Mutating a nanobody against the RanBD1 domain of Ran-binding protein 3-like

A tryptophan, set on a strand among phenylalanines and positively charged side chains, was the landmark of this site on the RanBD1 domain of human Ran-binding protein 3-like. Every structure and effect described here came from computational prediction, and none was confirmed by experiment.

Target sequence: SQPSRKCLLEKIDVITGEETEHNVLKINCKLFIFNKTTQSWIERGRGTLRLNDTASTDCGTLQSRLIMRNQGSLRLILNSKLWAQMKIQRANHKNVRITATDLEDYSIKIFLIQASAQDTAYLYAAIHHRLVALQSFNKQRD

Starting nanobody: QVQLVETGGGLVQPGGSLRLSCTASGFTSGIDYMRWVRQAPGKGLEWLSGIFVDFGLPTYADSVKGRFTISRDNAKNTLYLQMNSLQPDDTAVYFCAARALYFDSDGYSPTTIDYWGQGTQVTVSS

Predicted structure:
Amino acid sequence: SQPSRKCLLEKIDVITGEETEHNVLKINCKLFIFNKTTQSWIERGRGTLRLNDTASTDCGTLQSRLIMRNQGSLRLILNSKLWAQMKIQRANHKNVRITATDLEDYSIKIFLIQASAQDTAYLYAAIHHRLVALQSFNKQRD
Amino acid sequence: QVQLVETGGGLVQPGGSLRLSCTASGFTSGIDYMRWVRQAPGKGLEWLSGIFVDFGLPTYADSVKGRFTISRDNAKNTLYLQMNSLQPDDTAVYFCAARALYFDSDGYSPTTIDYWGQGTQVTVSS
Repeated sequence: SQPSRKCLLEKIDVITGEETEHNVLKINCKLFIFNKTTQSWIERGRGTLRLNDTASTDCGTLQSRLIMRNQGSLRLILNSKLWAQMKIQRANHKNVRITATDLEDYSIKIFLIQASAQDTAYLYAAIHHRLVALQSFNKQRD
Repeated sequence: QVQLVETGGGLVQPGGSLRLSCTASGFTSGIDYMRWVRQAPGKGLEWLSGIFVDFGLPTYADSVKGRFTISRDNAKNTLYLQMNSLQPDDTAVYFCAARALYFDSDGYSPTTIDYWGQGTQVTVSS
């Protein structure tokens, strides 16, 4: 019988676009978005949420983003950079709400991130610290 | 046990203005979204405007854009609707409604509980 070497074509490295970024945290969560039409929270998906920092190309530039892919997939369901005026709130011990860019229309929406109490605390702190840094950096540039 | 009380309704002439207020009391910590809804005589409910308690982001129905402004004083737990350029077809009972966001720690989807005020009458006539 002929060897199965053609089967090896499917074993390649996956490029995600995060290869030059520093991953600060990674949590498993559910992601909901507020739907204006039904005026209710709709599940966008479940998976691993990452907060990544990008190495500055200029001294003093802070760049961070939130990235989430659906479980078992490379399809993005959240890809939003952090900016100084984004809002973040702990809705309770397992839920964090943020303003972020929606991939579907690139407008700002409110998302709800549901995870364990420990992971939501980590996420809130990590985002908050970066917002404070962004606000301080913007003041220095002015 | 959340109670919503609307005030500020009344009789006004066409072209006039009114400011409605809605004060929330009781256990209000879960309320995350508030809105104004009206019911004209013989009509169904019409959503007018809504706003998030902490995030703002006001939205409006096309029928009232440019004439009505929603706002909120979080310190007073009070929602406002500034109504300008009132017309006779704005005559209605105006309700304040609040949506509390409820979570179940067992991983159920977030759910909402609606609270409604008793309404305040607005009459626009000469």

Residues were numbered sequentially along each chain, without an antibody numbering scheme. Each mutant was made from, and compared with, the current lead, meaning the best nanobody so far. The starting design had no reliable predicted placement on the target, so no contacts could be assigned to its binding loops, CDR1, CDR2 and CDR3.

Mutant 1. F52W enlarged a CDR2 aromatic ring, and Y108D put an acid in CDR3. The pair was predicted to be neutral and was not kept. Trp52 lay against target Phe34, Trp41 and Ile110, while Asp108 formed a salt bridge with target Lys94 and a backbone hydrogen bond to Gln114. These plausible contacts did not explain the lack of gain.

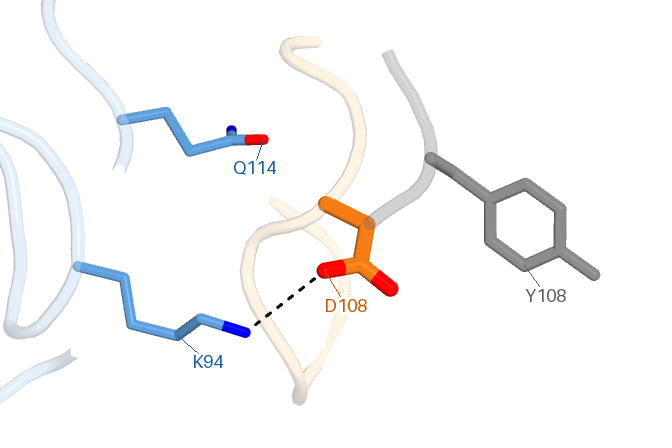
Y108D is shown with the old side chain in gray, the new one in orange, and target Lys94 and Gln114 in blue. The close-ups each come from a single predicted structure, whose polar contacts are dashed; the text follows the consensus of the predictions, so the two can differ.

Mutant 2. F55D exchanged a CDR2 ring for a charge, and G107Q added a side chain in CDR3. Together they were predicted to impair binding. No dependable pose emerged, though lost hydrophobic surface or reduced loop flexibility could have contributed.

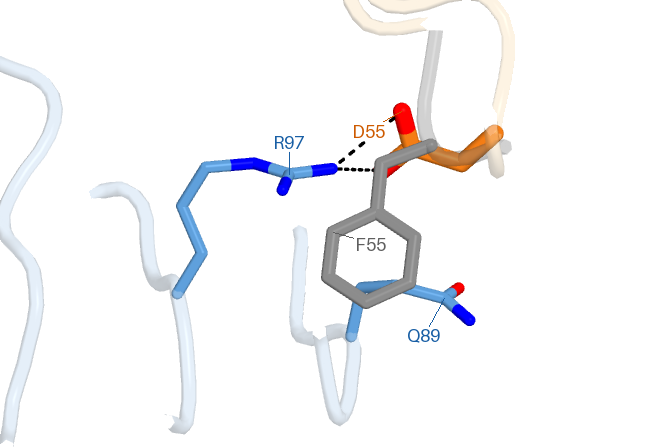
F55D is shown near target Gln89 and Arg97, with the old binder laid onto the new pose.

Mutant 3. F52S and D54M in CDR2 accompanied F103K in CDR3. This combination was expected to reduce affinity. Its placement was uncertain, but replacing two phenylalanines with polar residues may have removed useful packing surface.

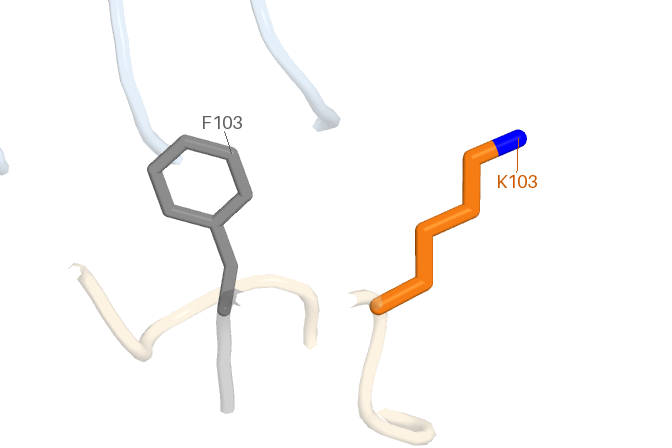
F103K is shown with the old binder laid onto the new pose and no target residue close enough to draw.

Mutant 4. S29F added a ring to CDR1, while Y102N and Y108D removed two from CDR3. The mutations were predicted to be tolerated but brought no advantage. The nanobody still lacked a settled orientation, and the current lead stayed.

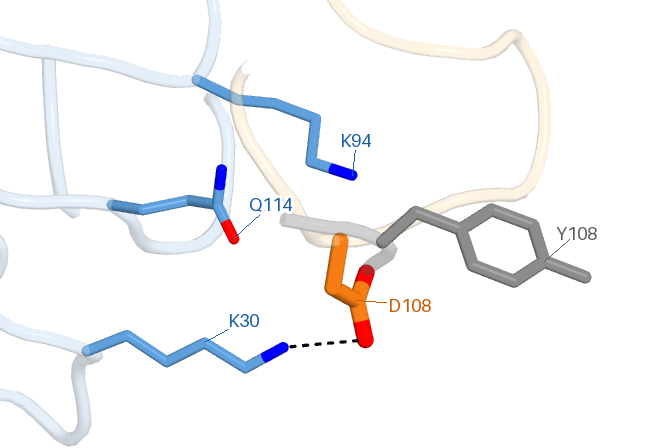
Y108D is shown with target Lys30, Lys94 and Gln114.

Mutant 5. L57V shortened a hydrophobic side chain in CDR2, and T59D introduced a negative charge nearby. The predicted effect was neutral, with no trustworthy contacts to interpret, and neither mutation was retained.

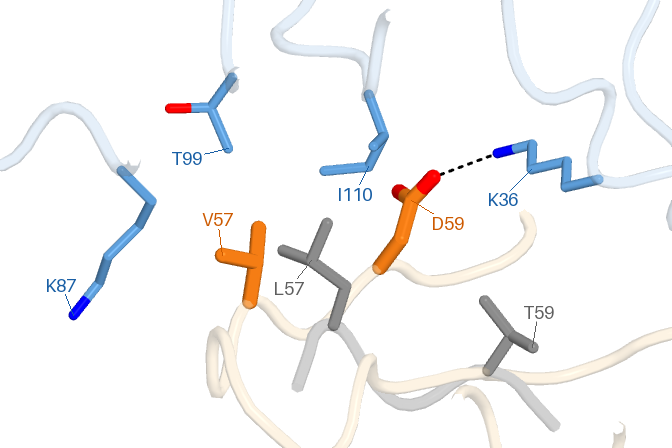
L57V and T59D are shown with target Lys36, Lys87, Thr99 and Ile110.

Mutant 6. R99L, F103L and P110V placed branched aliphatic side chains at three CDR3 positions. The set was predicted to be deleterious. Without a reliable pose, the losses of a charge, an aromatic ring and proline's rigidity could not be told apart.

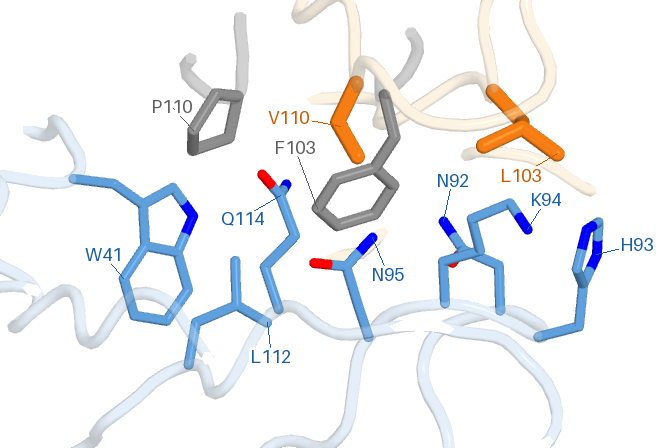
F103L and P110V are shown with target residues including Trp41, Asn92, Asn95 and Leu112.

Mutant 7. S29F in CDR1 was combined with P58A, which removed a CDR2 proline, and I113T, which made CDR3 more polar. Affinity was expected to stay about the same. The placement remained unresolved, and the mutations were set aside.

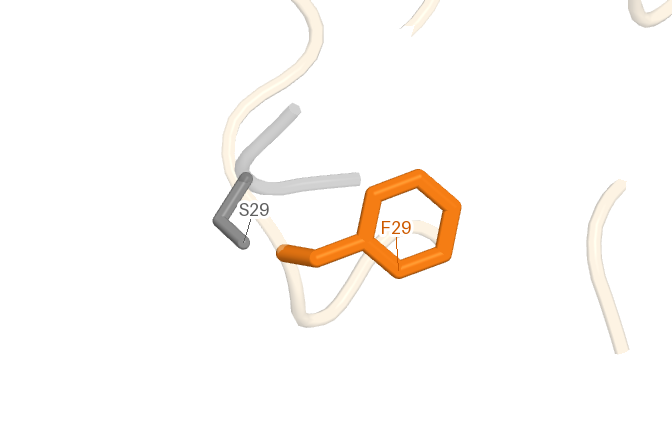
S29F is shown with no target residue near enough to draw.

Mutant 8. D54H replaced a CDR2 acid with histidine, and P110Y replaced a CDR3 proline with tyrosine. Both together were predicted to be neutral. The added rings produced no clear pose, and the current lead was unchanged.

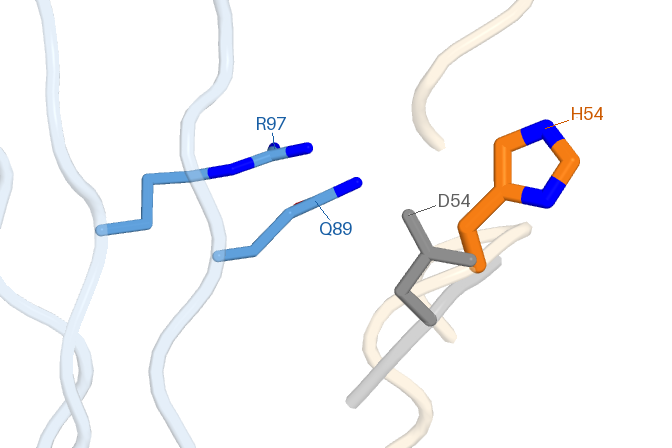
D54H is shown with target Gln89 and Arg97.

Mutant 9. D32S removed a CDR1 acid, D54E lengthened one in CDR2, and L101I moved a side-chain branch in CDR3. They were predicted to destabilize the complex. Losing a negative charge might have mattered against a lysine- and arginine-rich surface, but no reliable contacts supported that inference.

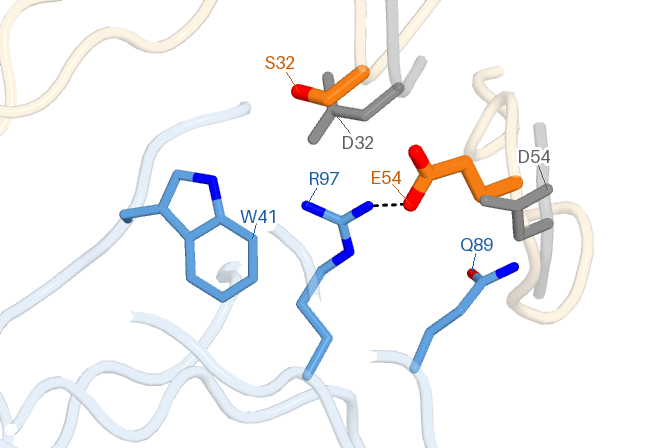
D54E and D32S are shown with target Trp41, Gln89 and Arg97.

Mutant 10. F55Y and L57Y in CDR2, with F103H in CDR3, gave three hydrophobic positions more polar rings. The mutations were predicted to be damaging. The pose was again doubtful, so a preference for nonpolar side chains there was only a possibility.

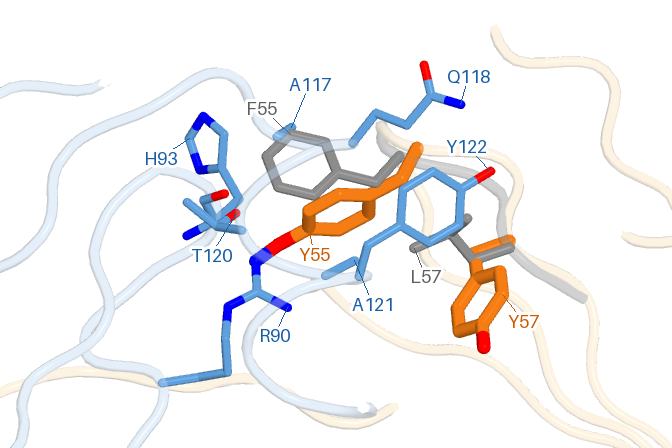
F55Y and L57Y are shown with target residues including Arg90, His93 and Tyr122, with the old binder laid onto the new pose.

Mutant 11. F55I made a CDR2 aromatic position aliphatic, and L101Q made a CDR3 position polar. The pair was predicted to impair binding and gave no dependable pose. Every mutant replacing the binder's Phe55 had now fared worse, hinting that its ring was useful, although it was never changed alone.

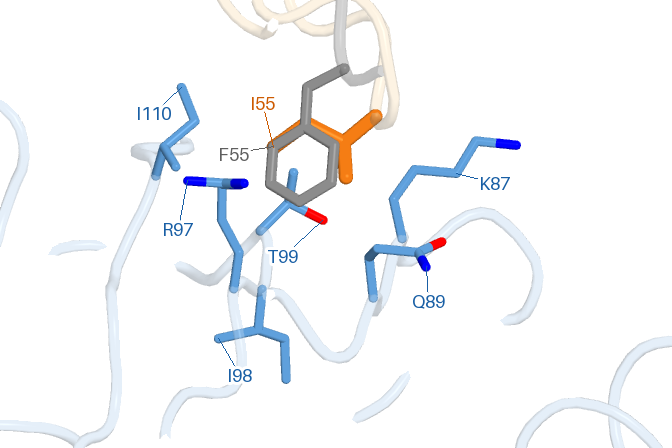
F55I is shown with target Lys87, Gln89, Arg97, Ile98, Thr99 and Ile110.

Mutant 12. R99S trimmed a long, positive side chain at the base of CDR3, and S109G removed a side chain farther along. The pair was predicted to improve binding greatly, and this mutant became the current lead. In the now defined pose, Ser99 made no consistent target contact and Gly109 only grazed target Phe32 and Gln114. The benefit was therefore probably indirect: losing arginine may have relieved crowding or charge repulsion, and glycine may have let the loop bend more easily. Neither mutation was tested alone.

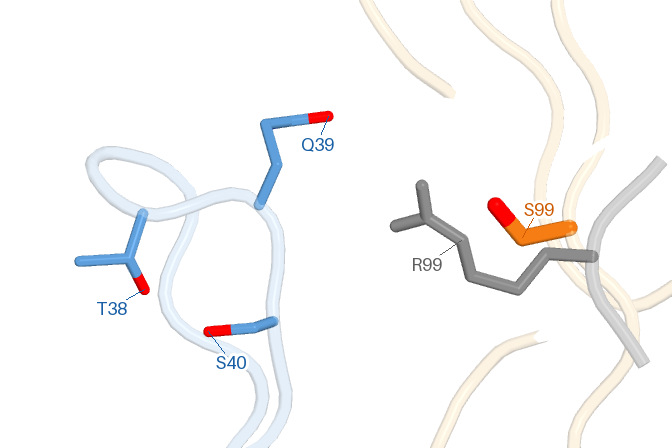
R99S is shown with target Thr38, Gln39 and Ser40.

Mutant 13. S29F in CDR1, with Y108D and T111S in CDR3, changed residues that had no persistent contact with the target. The combination was predicted to be beneficial, and all three were carried forward. Phe29 and Ser111 still made no lasting contact, Asp108 just brushed target Gln114, and the binder's Leu57 lost its packing on target Lys109. These contacts did not explain the gain. Longer-range attraction between Asp108 and target lysines was possible, perhaps requiring the remodelled CDR3, since mutants 1 and 4 carried the same acid without benefit.

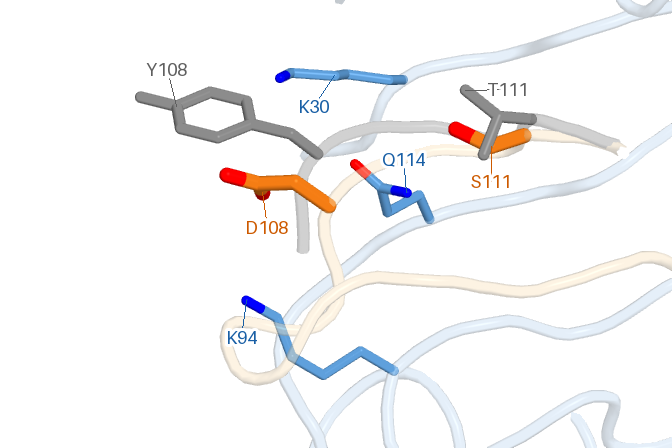
Y108D and T111S are shown with target Lys30, Lys94 and Gln114.

Mutant 14. F29S and G109S restored two serines, alongside I113T. Of the old residues, only Gly109 had reached the target, lightly, at Phe32 and Gln114. The set was predicted to be tolerated, leaving the current lead in place. Ser109 grazed target Phe32. Elsewhere, the binder's Tyr33 and Trp47 lost hydrogen bonds to target Gln39, while Tyr33 gained contact with target Lys36 and Asp32 with target Arg97. These shifts may have balanced, and neither Phe29 nor Gly109 appeared indispensable to the binder.

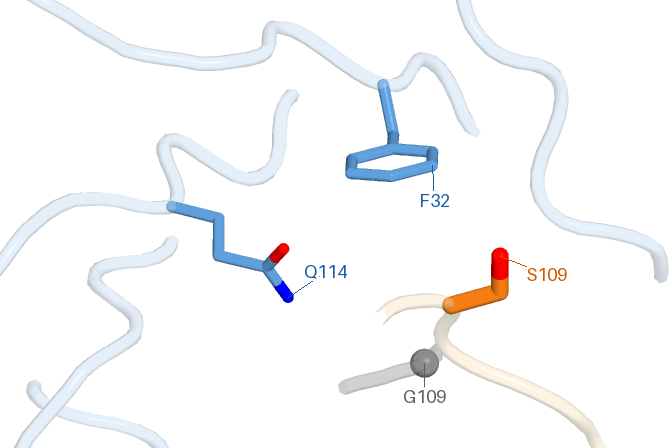
G109S is shown with target Phe32 and Gln114.

Mutant 15. F29S and G109S came this time with D108Y. Asp108 had skimmed target Gln114, Gly109 had skimmed target Phe32 and Gln114, and Phe29 had no regular partner. The mutations were expected to reduce affinity sharply. Tyr108 made a backbone hydrogen bond to target Gln114, but Ser109 kept no stable contact, and the binder's Arg35 and Trp47 lost packing on target Gln39. Because mutant 14 tolerated both serines, losing Asp108 was the likeliest cause, although that mutant also carried I113T.

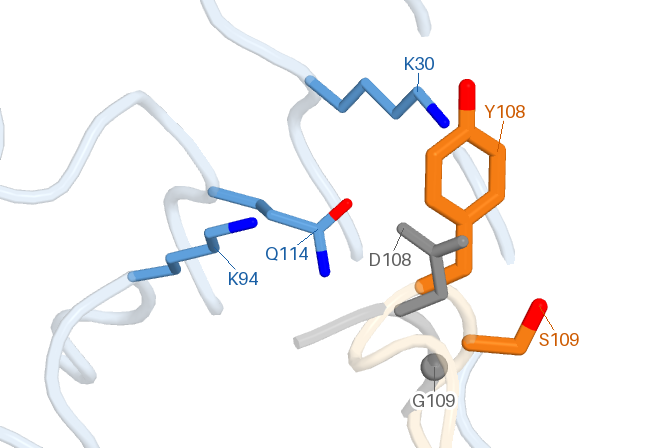
D108Y and G109S are shown with target Lys30, Lys94 and Gln114.

Mutant 16. L101I, D108R and G109S all altered CDR3, where Leu101 had rested on target Trp41 and the other two residues had made glancing contacts around target Gln114. The set was predicted to be deleterious. Ile101 still met target Trp41, Ser109 packed against target Phe32, and Arg108 brushed target Lys30, Phe32 and Gln114. The binder's Trp47 lost its hydrogen bond to target Gln39. Placing a positive charge beside a lysine was a plausible penalty, though the altered shape at position 101 could also have contributed.

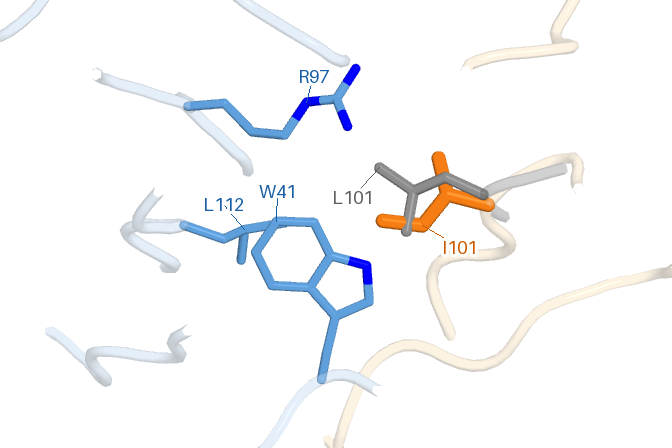
L101I is shown with target Trp41, Arg97 and Leu112.

Mutant 17. F29S, F52M and G109D changed one residue in each loop. Phe52 had packed against target Phe34 and Ile110, Gly109 had grazed target Phe32 and Gln114, and Phe29 had no lasting contact. The combination was predicted to destabilize the complex severely. Met52 touched target Lys36 and Ile110 but not Phe34, Asp109 only brushed target Gln114, and the binder's Tyr33 lost its hold on target Gln39. Flexible methionine probably replaced the flat ring poorly, and aspartate may have been ill suited to the spot beside target Phe32.

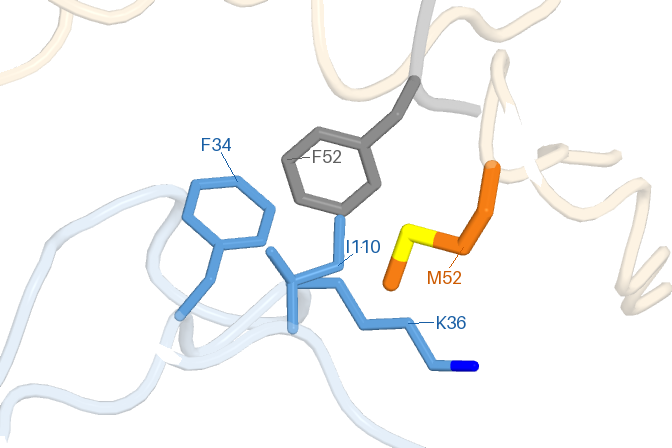
F52M is shown with target Phe34, Lys36 and Ile110.

Mutant 18. F52M again removed the ring lying on target Phe34 and Ile110, now with G30N in CDR1 and S111I in CDR3, at positions without regular contacts. This mutant was predicted to impair binding. Met52 kept both partners, while Asn30 and Ile111 gained none. The binder's Asp108 formed a salt bridge with target Lys94, but its Tyr33 and Trp47 lost hydrogen bonds to target Gln39. Both methionine mutants thus suggested, without isolating the cause, that a ring at position 52 supported the neighbouring contacts.

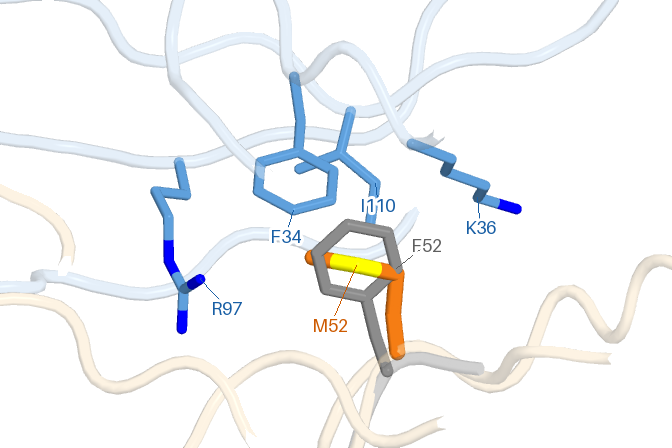
F52M is shown with target Phe34, Lys36, Arg97 and Ile110.

Mutant 19. D54Y and T59Q in CDR2 joined G107R in CDR3. Asp54 had hydrogen-bonded to target Gln89, Thr59 had just reached target Lys36, and Gly107 had made a backbone hydrogen bond to target Gln114. The set was expected to enhance affinity slightly and was kept. Tyr54 lay along target Lys87 and Gln89, hydrogen-bonding through its own backbone to Lys87 and also to the backbone of target Ile88. Gln59 packed against target Lys36, and Arg107 had no steady partner. The binder's Asp108 gained salt bridges with target Lys30 and Arg46, while its Asp106 lost a backbone hydrogen bond to target Lys94 and its Arg35 and Phe55 each lost some packing. Longer CDR2 side chains and better charge pairing may have narrowly outweighed the losses.

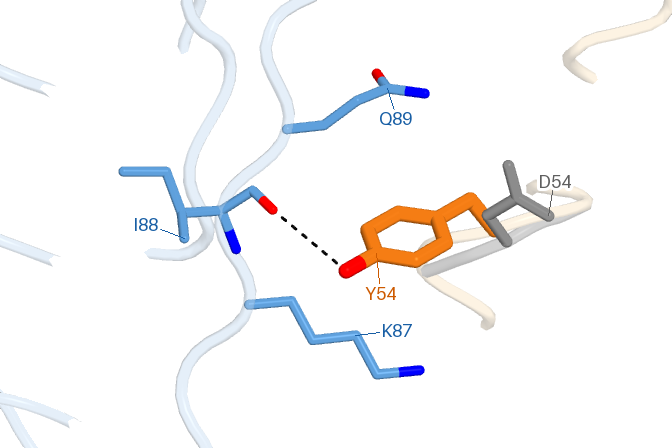
D54Y is shown with target Lys87, Ile88 and Gln89.

Mutant 19 was the best design overall, carrying S29F, D54Y, T59Q, R99S, G107R, Y108D, S109G and T111S. It had a confidently modelled interface and was predicted to bind far better than the starting nanobody.

Final sequence: QVQLVETGGGLVQPGGSLRLSCTASGFTFGIDYMRWVRQAPGKGLEWLSGIFVYFGLPQYADSVKGRFTISRDNAKNTLYLQMNSLQPDDTAVYFCAASALYFDSDRDGPSTIDYWGQGTQVTVSS

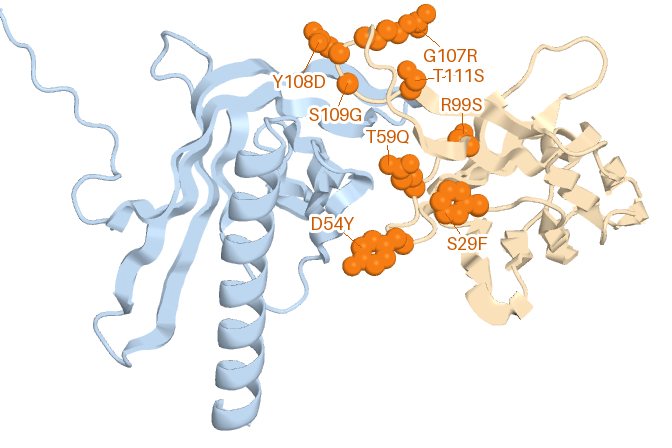
The whole final complex is shown with the target in pale blue, the binder in pale orange, and side chains that differ from the start as orange spheres.

The predictions favored a hydrophobic core laid across the target's strands. In CDR2, Phe52 covered target Phe34 and Ile110, Phe55 lay among target Lys87, Gln89, Arg97 and Ile110, and Leu57 met target Ile108 and Ile110. In CDR3, Leu101 and Pro110 both rested on target Trp41, while Phe103 reached target Ala91, Asn92, Asn95 and Leu112.

Around that core, the favored design paired acids with the target's positive charges: Asp32 with target Arg97, and Asp108 with target Lys30 and Arg46, despite nearby target Glu43. The binder's Tyr33, Arg35 and Trp47 hydrogen-bonded to target Gln39, and its Tyr54 and Gln59 added packing. Small residues at binder positions 99 and 109, introduced together, gave the largest predicted gain. Although mutations always came in groups, the predictions argued against giving up the phenylalanines at binder positions 52, 55 and 103, replacing the acid at 108 with tyrosine or arginine, or putting an acid at 109.